# Side-chain swaps in a nanobody against ribosomal protein bL21

The target is bL21, a protein of the large ribosomal subunit, from an unclassified Candidatus Omnitrophota bacterium. The site modelled for the binder, a nanobody (VHH), consists mainly of β-strands and their adjoining loops, where nonpolar side chains lie among acidic and basic ones. Every structure described here, and every judgement about binding, comes from computational prediction and not from measurement.

Target sequence: MFSIIQIGSEQFKVTQGDVIFTNRLKSDKDKTVAIDKVLYYENGTDVRIGQPFLKDVKVTAKVVDHVLDKKVFTFKYSRRKSSSMQKGHRQKLTSLNITKITAN

Starting nanobody sequence: EVQLVESGGGVVQPGGSLRLSCAASGFTLGRYPMYWYRQAAGIERELIASIYTRGSTFYADSVKGRFTISRDNSENTMYLQMNSLRAEDTGLYYCVKPKEPTRKLDKENGVWGQGTLVTVSS

Residues are numbered sequentially along each chain, without an antibody numbering scheme. In the starting model, the nanobody's CDR3 loop runs along target residues Asp18 to Phe21, CDR2 lies against target residues Lys62 to Val67, and framework residues add further contacts. Each design carries one swap and is compared with the reference, meaning the best design so far, which at first is the starting sequence.

## The three CDR loops

K104N, in CDR3, gives a design that is expected to be a much weaker binder than the reference. The binder's Lys104 donates a hydrogen bond to the backbone of target Lys13, forms a salt bridge with target Asp18 and rests against target Ile20. With asparagine, the nanobody cannot be placed reliably on the target. A short, neutral amide probably lacks both the reach and the charge for these interactions, and the swap is dropped.

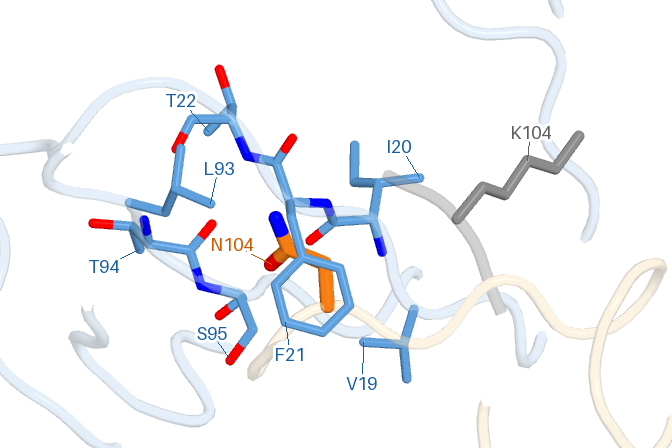
K104N near target Val19, Ile20 and Phe21, with the old side chain in gray, the new one in orange and target residues in blue. Only one of the repeated predictions is pictured each time, with dashes for its possible hydrogen bonds; the text follows the consensus of the predictions, so the two can differ.

With Y52H, in CDR2, the nanobody is expected to be a stronger binder. Its Tyr52 lies against target Val64, Asp65 and Val67 and hydrogen-bonds to target Ser95, whereas His52 keeps only the contact with Val67. The smaller ring may fit more easily beside the acidic Asp65, but the contacts alone do not explain the gain. This design becomes the reference.

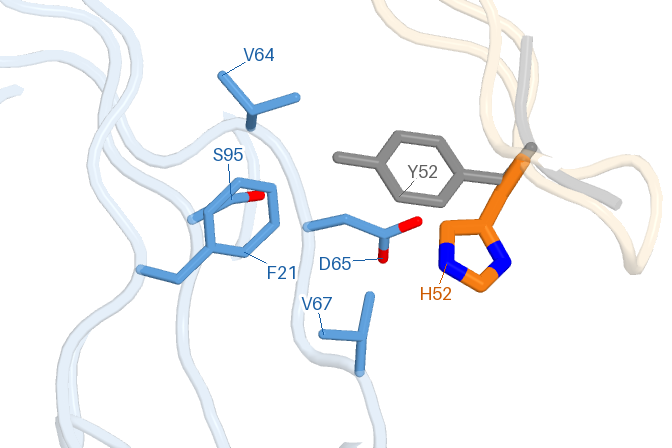
Y52H with target Val64, Asp65, Val67 and Ser95.

The CDR1 swap R31D is expected to make a stronger binder. Neither Arg31 nor Asp31 of the nanobody keeps a persistent contact with the target, so no direct interaction accounts for the result. One possibility is a longer-range electrostatic effect, since a positive charge becomes negative and the target is rich in lysine. R31D is carried forward along with Y52H.

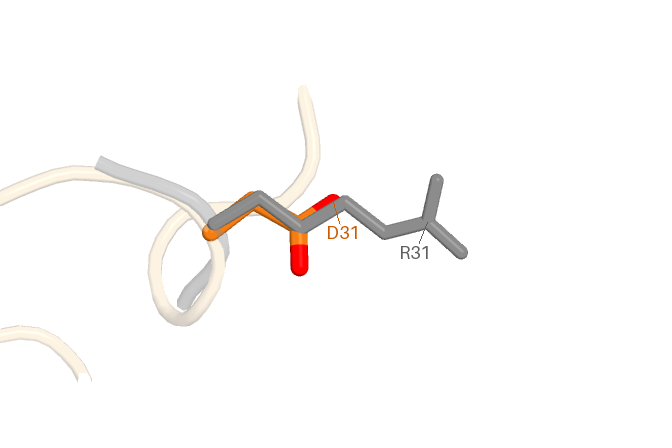
R31D on the nanobody, with no target residue close enough to be drawn.

## CDR3 along the target strand at Val19 and Phe21

R103V, in CDR3, yields what is expected to be about as strong a binder as the reference. The binder's Arg103 forms salt bridges with target Glu10 and Asp69, and meets target Phe21 through both packing and a hydrogen bond between backbones. Val103 only grazes Phe21, but its neighbour Thr102 now settles against Phe21 and Asp69 and hydrogen-bonds to the latter. These new contacts may offset the lost ones. The reference keeps Arg103.

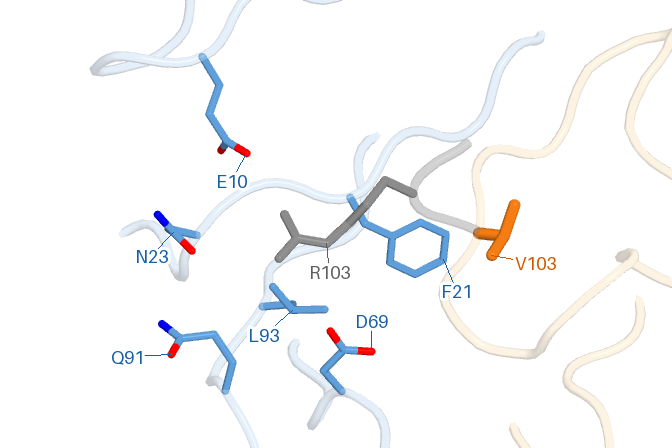
R103V with target Glu10, Phe21 and Asp69.

The design with L105K, further along CDR3, is expected to be a far weaker binder. In the reference, the backbone of binder Leu105 hydrogen-bonds to the backbone of target Val19, while the lysine design yields no dependable model of the complex. Lysine has the same backbone groups to offer, so the likely difficulty is a charged side chain next to the nonpolar Val19. The swap is not kept.

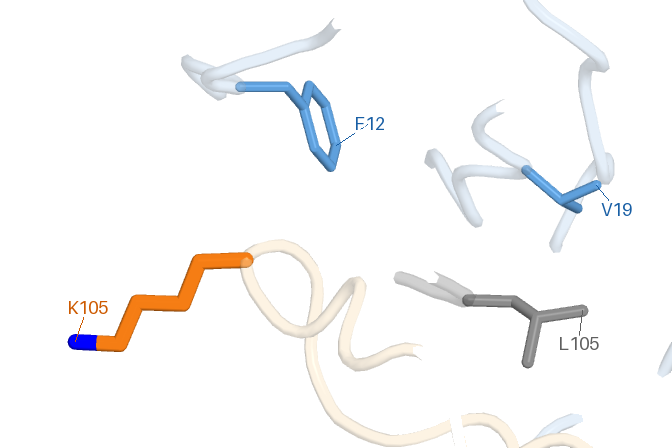
L105K with target Phe12 and Val19.

L105I, at the same position, is expected to give a weaker binder. Ile105 preserves the backbone hydrogen bond and packs against target Val19 and Phe21. Elsewhere, however, binder Tyr37 loses its packing with target Gly17, and binder Arg103 its packing with Phe21. Isoleucine branches close to the backbone and may shift how the loop sits, which suggests that shape matters here as well as hydrophobicity. Leu105 stays.

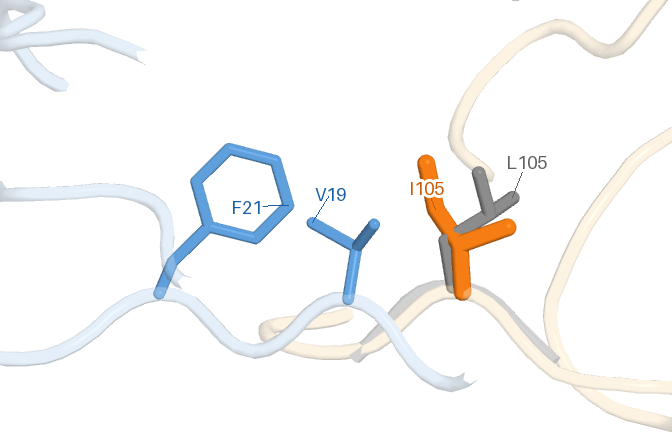
L105I with target Val19 and Phe21.

## CDR2 over target Lys62 to Val67

Swapping F58I into CDR2 is expected to produce a much weaker binder. The ring of binder Phe58 lies on target Lys62 and Val64, and with isoleucine the prediction reaches no trustworthy arrangement of the two proteins. A flat ring plausibly covers the valine and the hydrocarbon stem of the lysine in a way that a smaller, branched side chain cannot. The reference is unchanged.

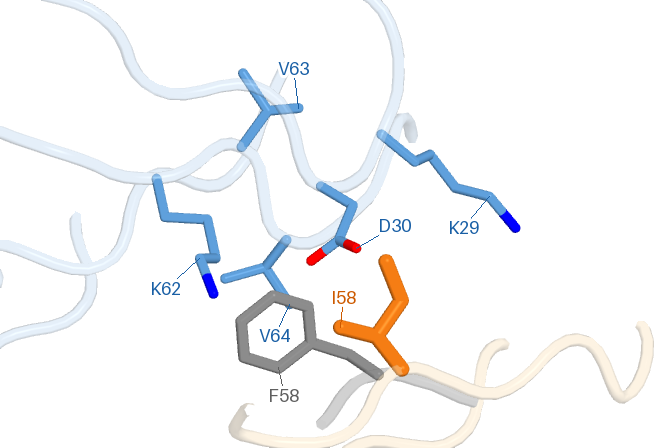
F58I with target Lys62, Val63 and Val64.

H52D, also in CDR2, is expected to result in a weaker binder. The binder's His52 touches target Val67, whereas Asp52 gives up that contact and brings a negative charge close to target Asp65. Binder Ser56 also trades its hydrogen bond to Asp65 for one to target Lys29. Repulsion between the carboxylates is a reasonable explanation, and His52 is retained.

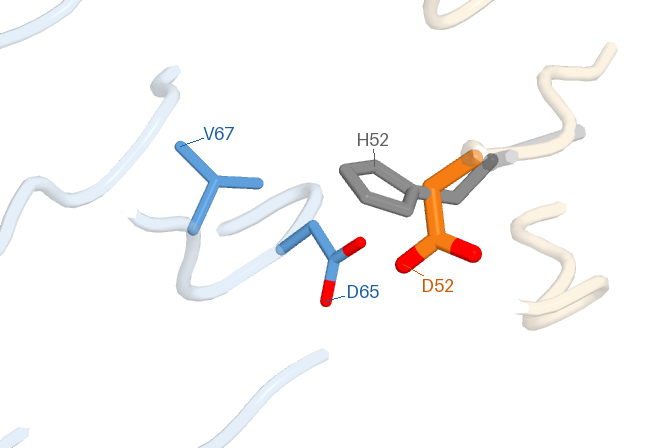
H52D with target Asp65 and Val67.

## CDR3 between target Asp18 and Asp69

With K104Y in CDR3, the design is expected to be a much weaker binder. In this reference, binder Lys104 hydrogen-bonds to the backbone of target Lys13 and lies against target Ile20. The tyrosine design has no reliable placement. Since a large aromatic residue and a small amide both fare badly, the position appears to depend on lysine's flexible chain and charged tip, and Lys104 stays.

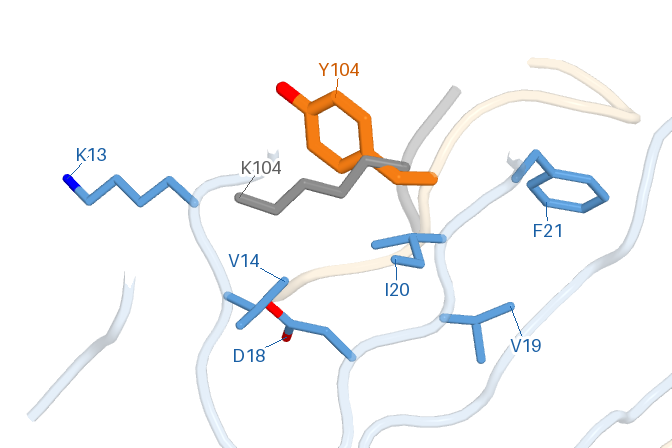
K104Y with target Lys13, Asp18 and Ile20.

The adjacent swap R103Y is expected to make a far weaker binder. It removes the binder arginine that pairs with target Glu10 and Asp69 and contacts target Phe21, and the resulting complex is too uncertain to interpret. Loss of charge is unlikely to be the whole cause, because valine is tolerated here. The bulky, rigid ring may instead be hard to accommodate. The swap is discarded.

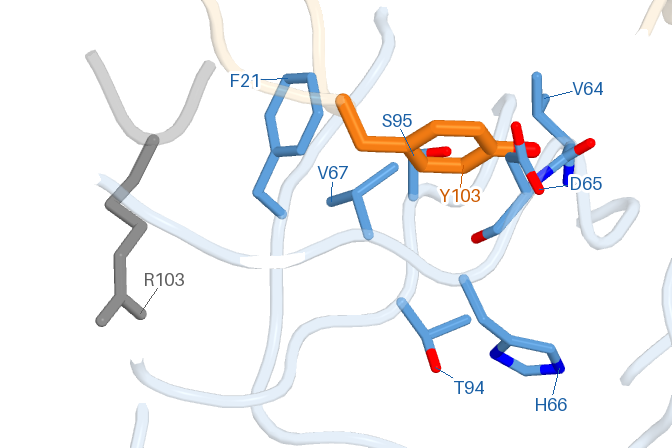
R103Y with target Phe21, Val64, Asp65 and Val67.

T102Y, one position earlier in CDR3, is expected to give a stronger binder. Binder Thr102 only brushes target Phe21, while Tyr102 packs against target Phe21, Val67 and Asp69. Binder Arg103 in turn loses its salt bridge to target Glu10, along with its packing and backbone hydrogen bond to Phe21. Broader coverage of this largely nonpolar patch seems to outweigh those losses. T102Y joins Y52H and R31D in the reference.

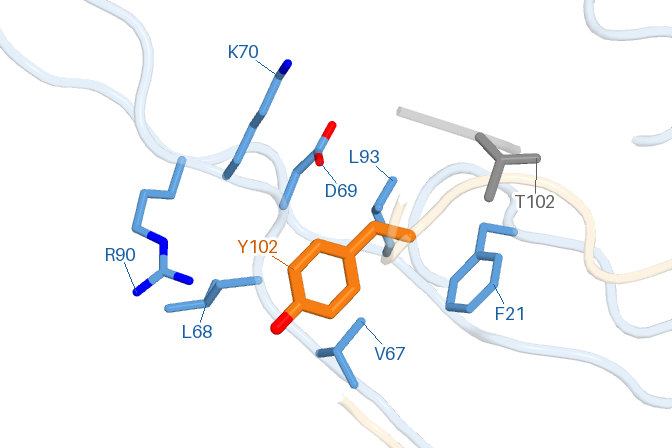
T102Y with target Phe21, Val67 and Asp69.

A design carrying P101G, in CDR3, is expected to be a weaker binder. Neither proline nor glycine makes a lasting target contact here, but the neighbouring binder residues rearrange. Tyr102 leaves target Val67 and Asp69, and Lys104 loses the salt bridge to target Asp18 that it has in this reference, while Arg103 regains its interactions with target Glu10 and Phe21. Proline's restricted backbone probably holds the loop in a shape that glycine lets relax, and Pro101 is kept.

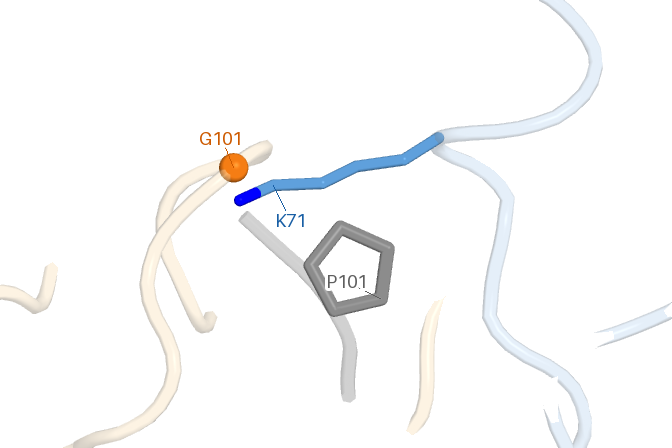
P101G with target Lys71.

After the CDR3 swap D106S, the nanobody is expected to be neither a stronger nor a weaker binder. Its Asp106 sits near the like-charged target Asp18, which Ser106 contacts only lightly. Binder Tyr35 gains packing with target Val19, but binder Leu105 loses its packing there and binder Tyr102 loses contact with target Asp69. Any relief of repulsion may be small or cancelled by these shifts. The reference retains Asp106.

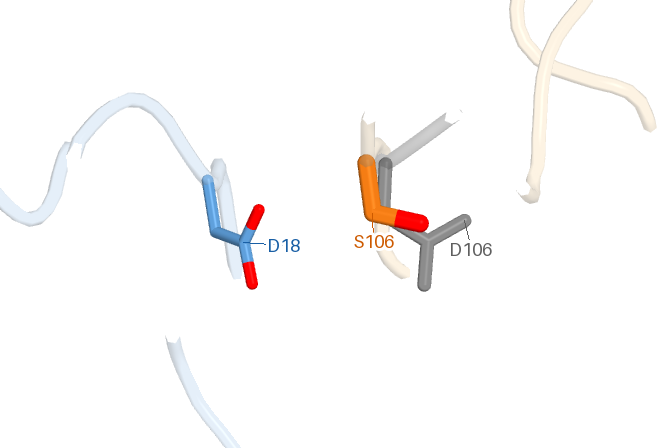
D106S with target Asp18.

## CDR2 beside target Lys62 and Val64

F58I, now made in the reference that contains Tyr102, is again expected to be a much weaker binder. Binder Phe58 still rests on target Lys62 and Val64, and isoleucine again leaves the position of the nanobody unresolved. The change in CDR3 apparently cannot make up for losing this CDR2 ring, and the swap is set aside.

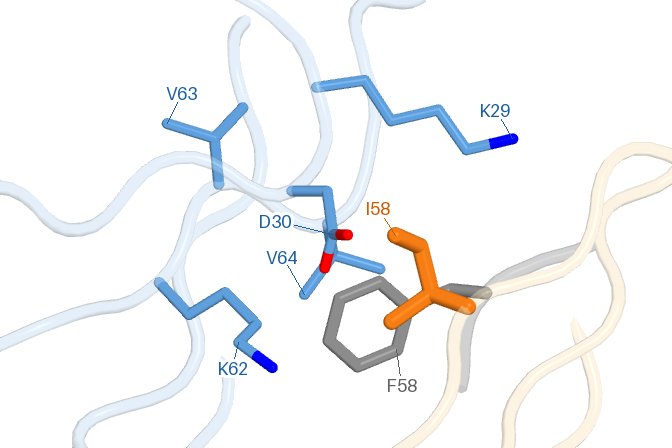
F58I with target Lys29, Asp30, Lys62 and Val64.

F58W, at the same position, is expected to yield a much weaker binder. Trp58 keeps the contact with target Val64, packs against target Lys29 in place of Lys62, and hydrogen-bonds to target Asp30 and the backbone of target Val63. Meanwhile, binder Arg54 loses its salt bridge with target Asp65 and its hydrogen bond to the backbone of target His66. The larger ring may make its own contacts at the cost of displacing another part of CDR2. Phe58 remains.

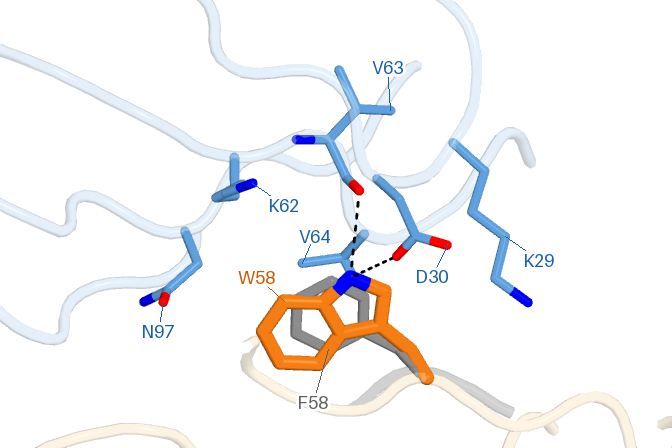
F58W with target Lys29, Asp30, Lys62, Val63 and Val64.

## CDR3 at target Phe21, Val67 and Asp69

With Y102E in CDR3, the nanobody is expected to be a far weaker binder. Its Tyr102 covers target Phe21, Val67 and Asp69, whereas Glu102 holds no consistent contact. Binder Arg103 returns to target Glu10 and Phe21, and binder Lys104 loses its salt bridge with target Asp18. A carboxylate is probably a poor match for a nonpolar patch bordered by an aspartate. The reference keeps Tyr102.

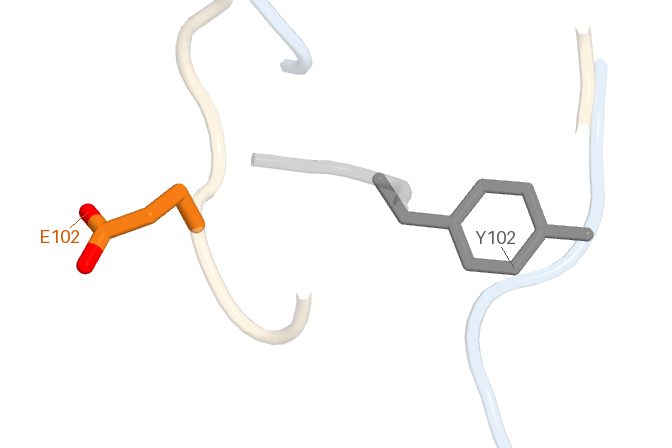
Y102E on the nanobody, with no target residue near enough to be drawn.

## The interface as a whole

The best design overall is R31D+Y52H+T102Y. It is expected to be a much stronger binder than the starting nanobody, and its interface is predicted with confidence.

Final nanobody sequence: EVQLVESGGGVVQPGGSLRLSCAASGFTLGDYPMYWYRQAAGIERELIASIHTRGSTFYADSVKGRFTISRDNSENTMYLQMNSLRAEDTGLYYCVKPKEPYRKLDKENGVWGQGTLVTVSS

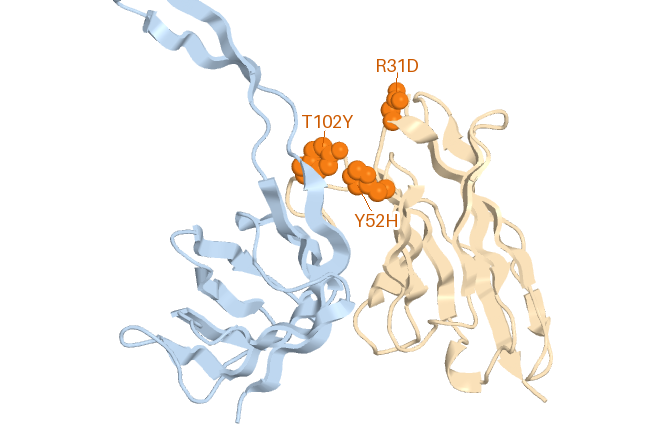
The whole complex, with the target in pale blue, the nanobody in pale orange and the side chains of R31D+Y52H+T102Y as orange spheres.

The predictions favor a binder that holds this site through both CDR3 and CDR2. In CDR3, they favor tyrosine at 102 over target Phe21, Val67 and Asp69, lysine at 104 reaching target Lys13, Asp18 and Ile20, and leucine at 105 beside target Val19. Proline is preferred to glycine at 101, probably for the loop shape it sets. In CDR2, they favor phenylalanine at 58 on target Lys62 and Val64, and histidine over tyrosine at 52 beside target Val67. Away from the contact surface, aspartate is preferred to arginine at binder position 31.

Framework salt bridges support the modelled interface, linking binder Arg45, Asp61 and Lys64 to target Asp18, Lys62 and Asp30 respectively, although no swap tests their importance. The binder has some latitude at 103, which accepts valine, and at 106, which accepts serine.

The predictions disfavor acidic side chains at binder positions 52 and 102, which lie near target aspartates, as well as lysine at 105, tyrosine at 103, and asparagine or tyrosine at 104. They also disfavor seemingly conservative changes of shape, namely isoleucine at 58 or 105 and tryptophan at 58, so the nonpolar patches of this target appear to need a close fit as well as a hydrophobic partner.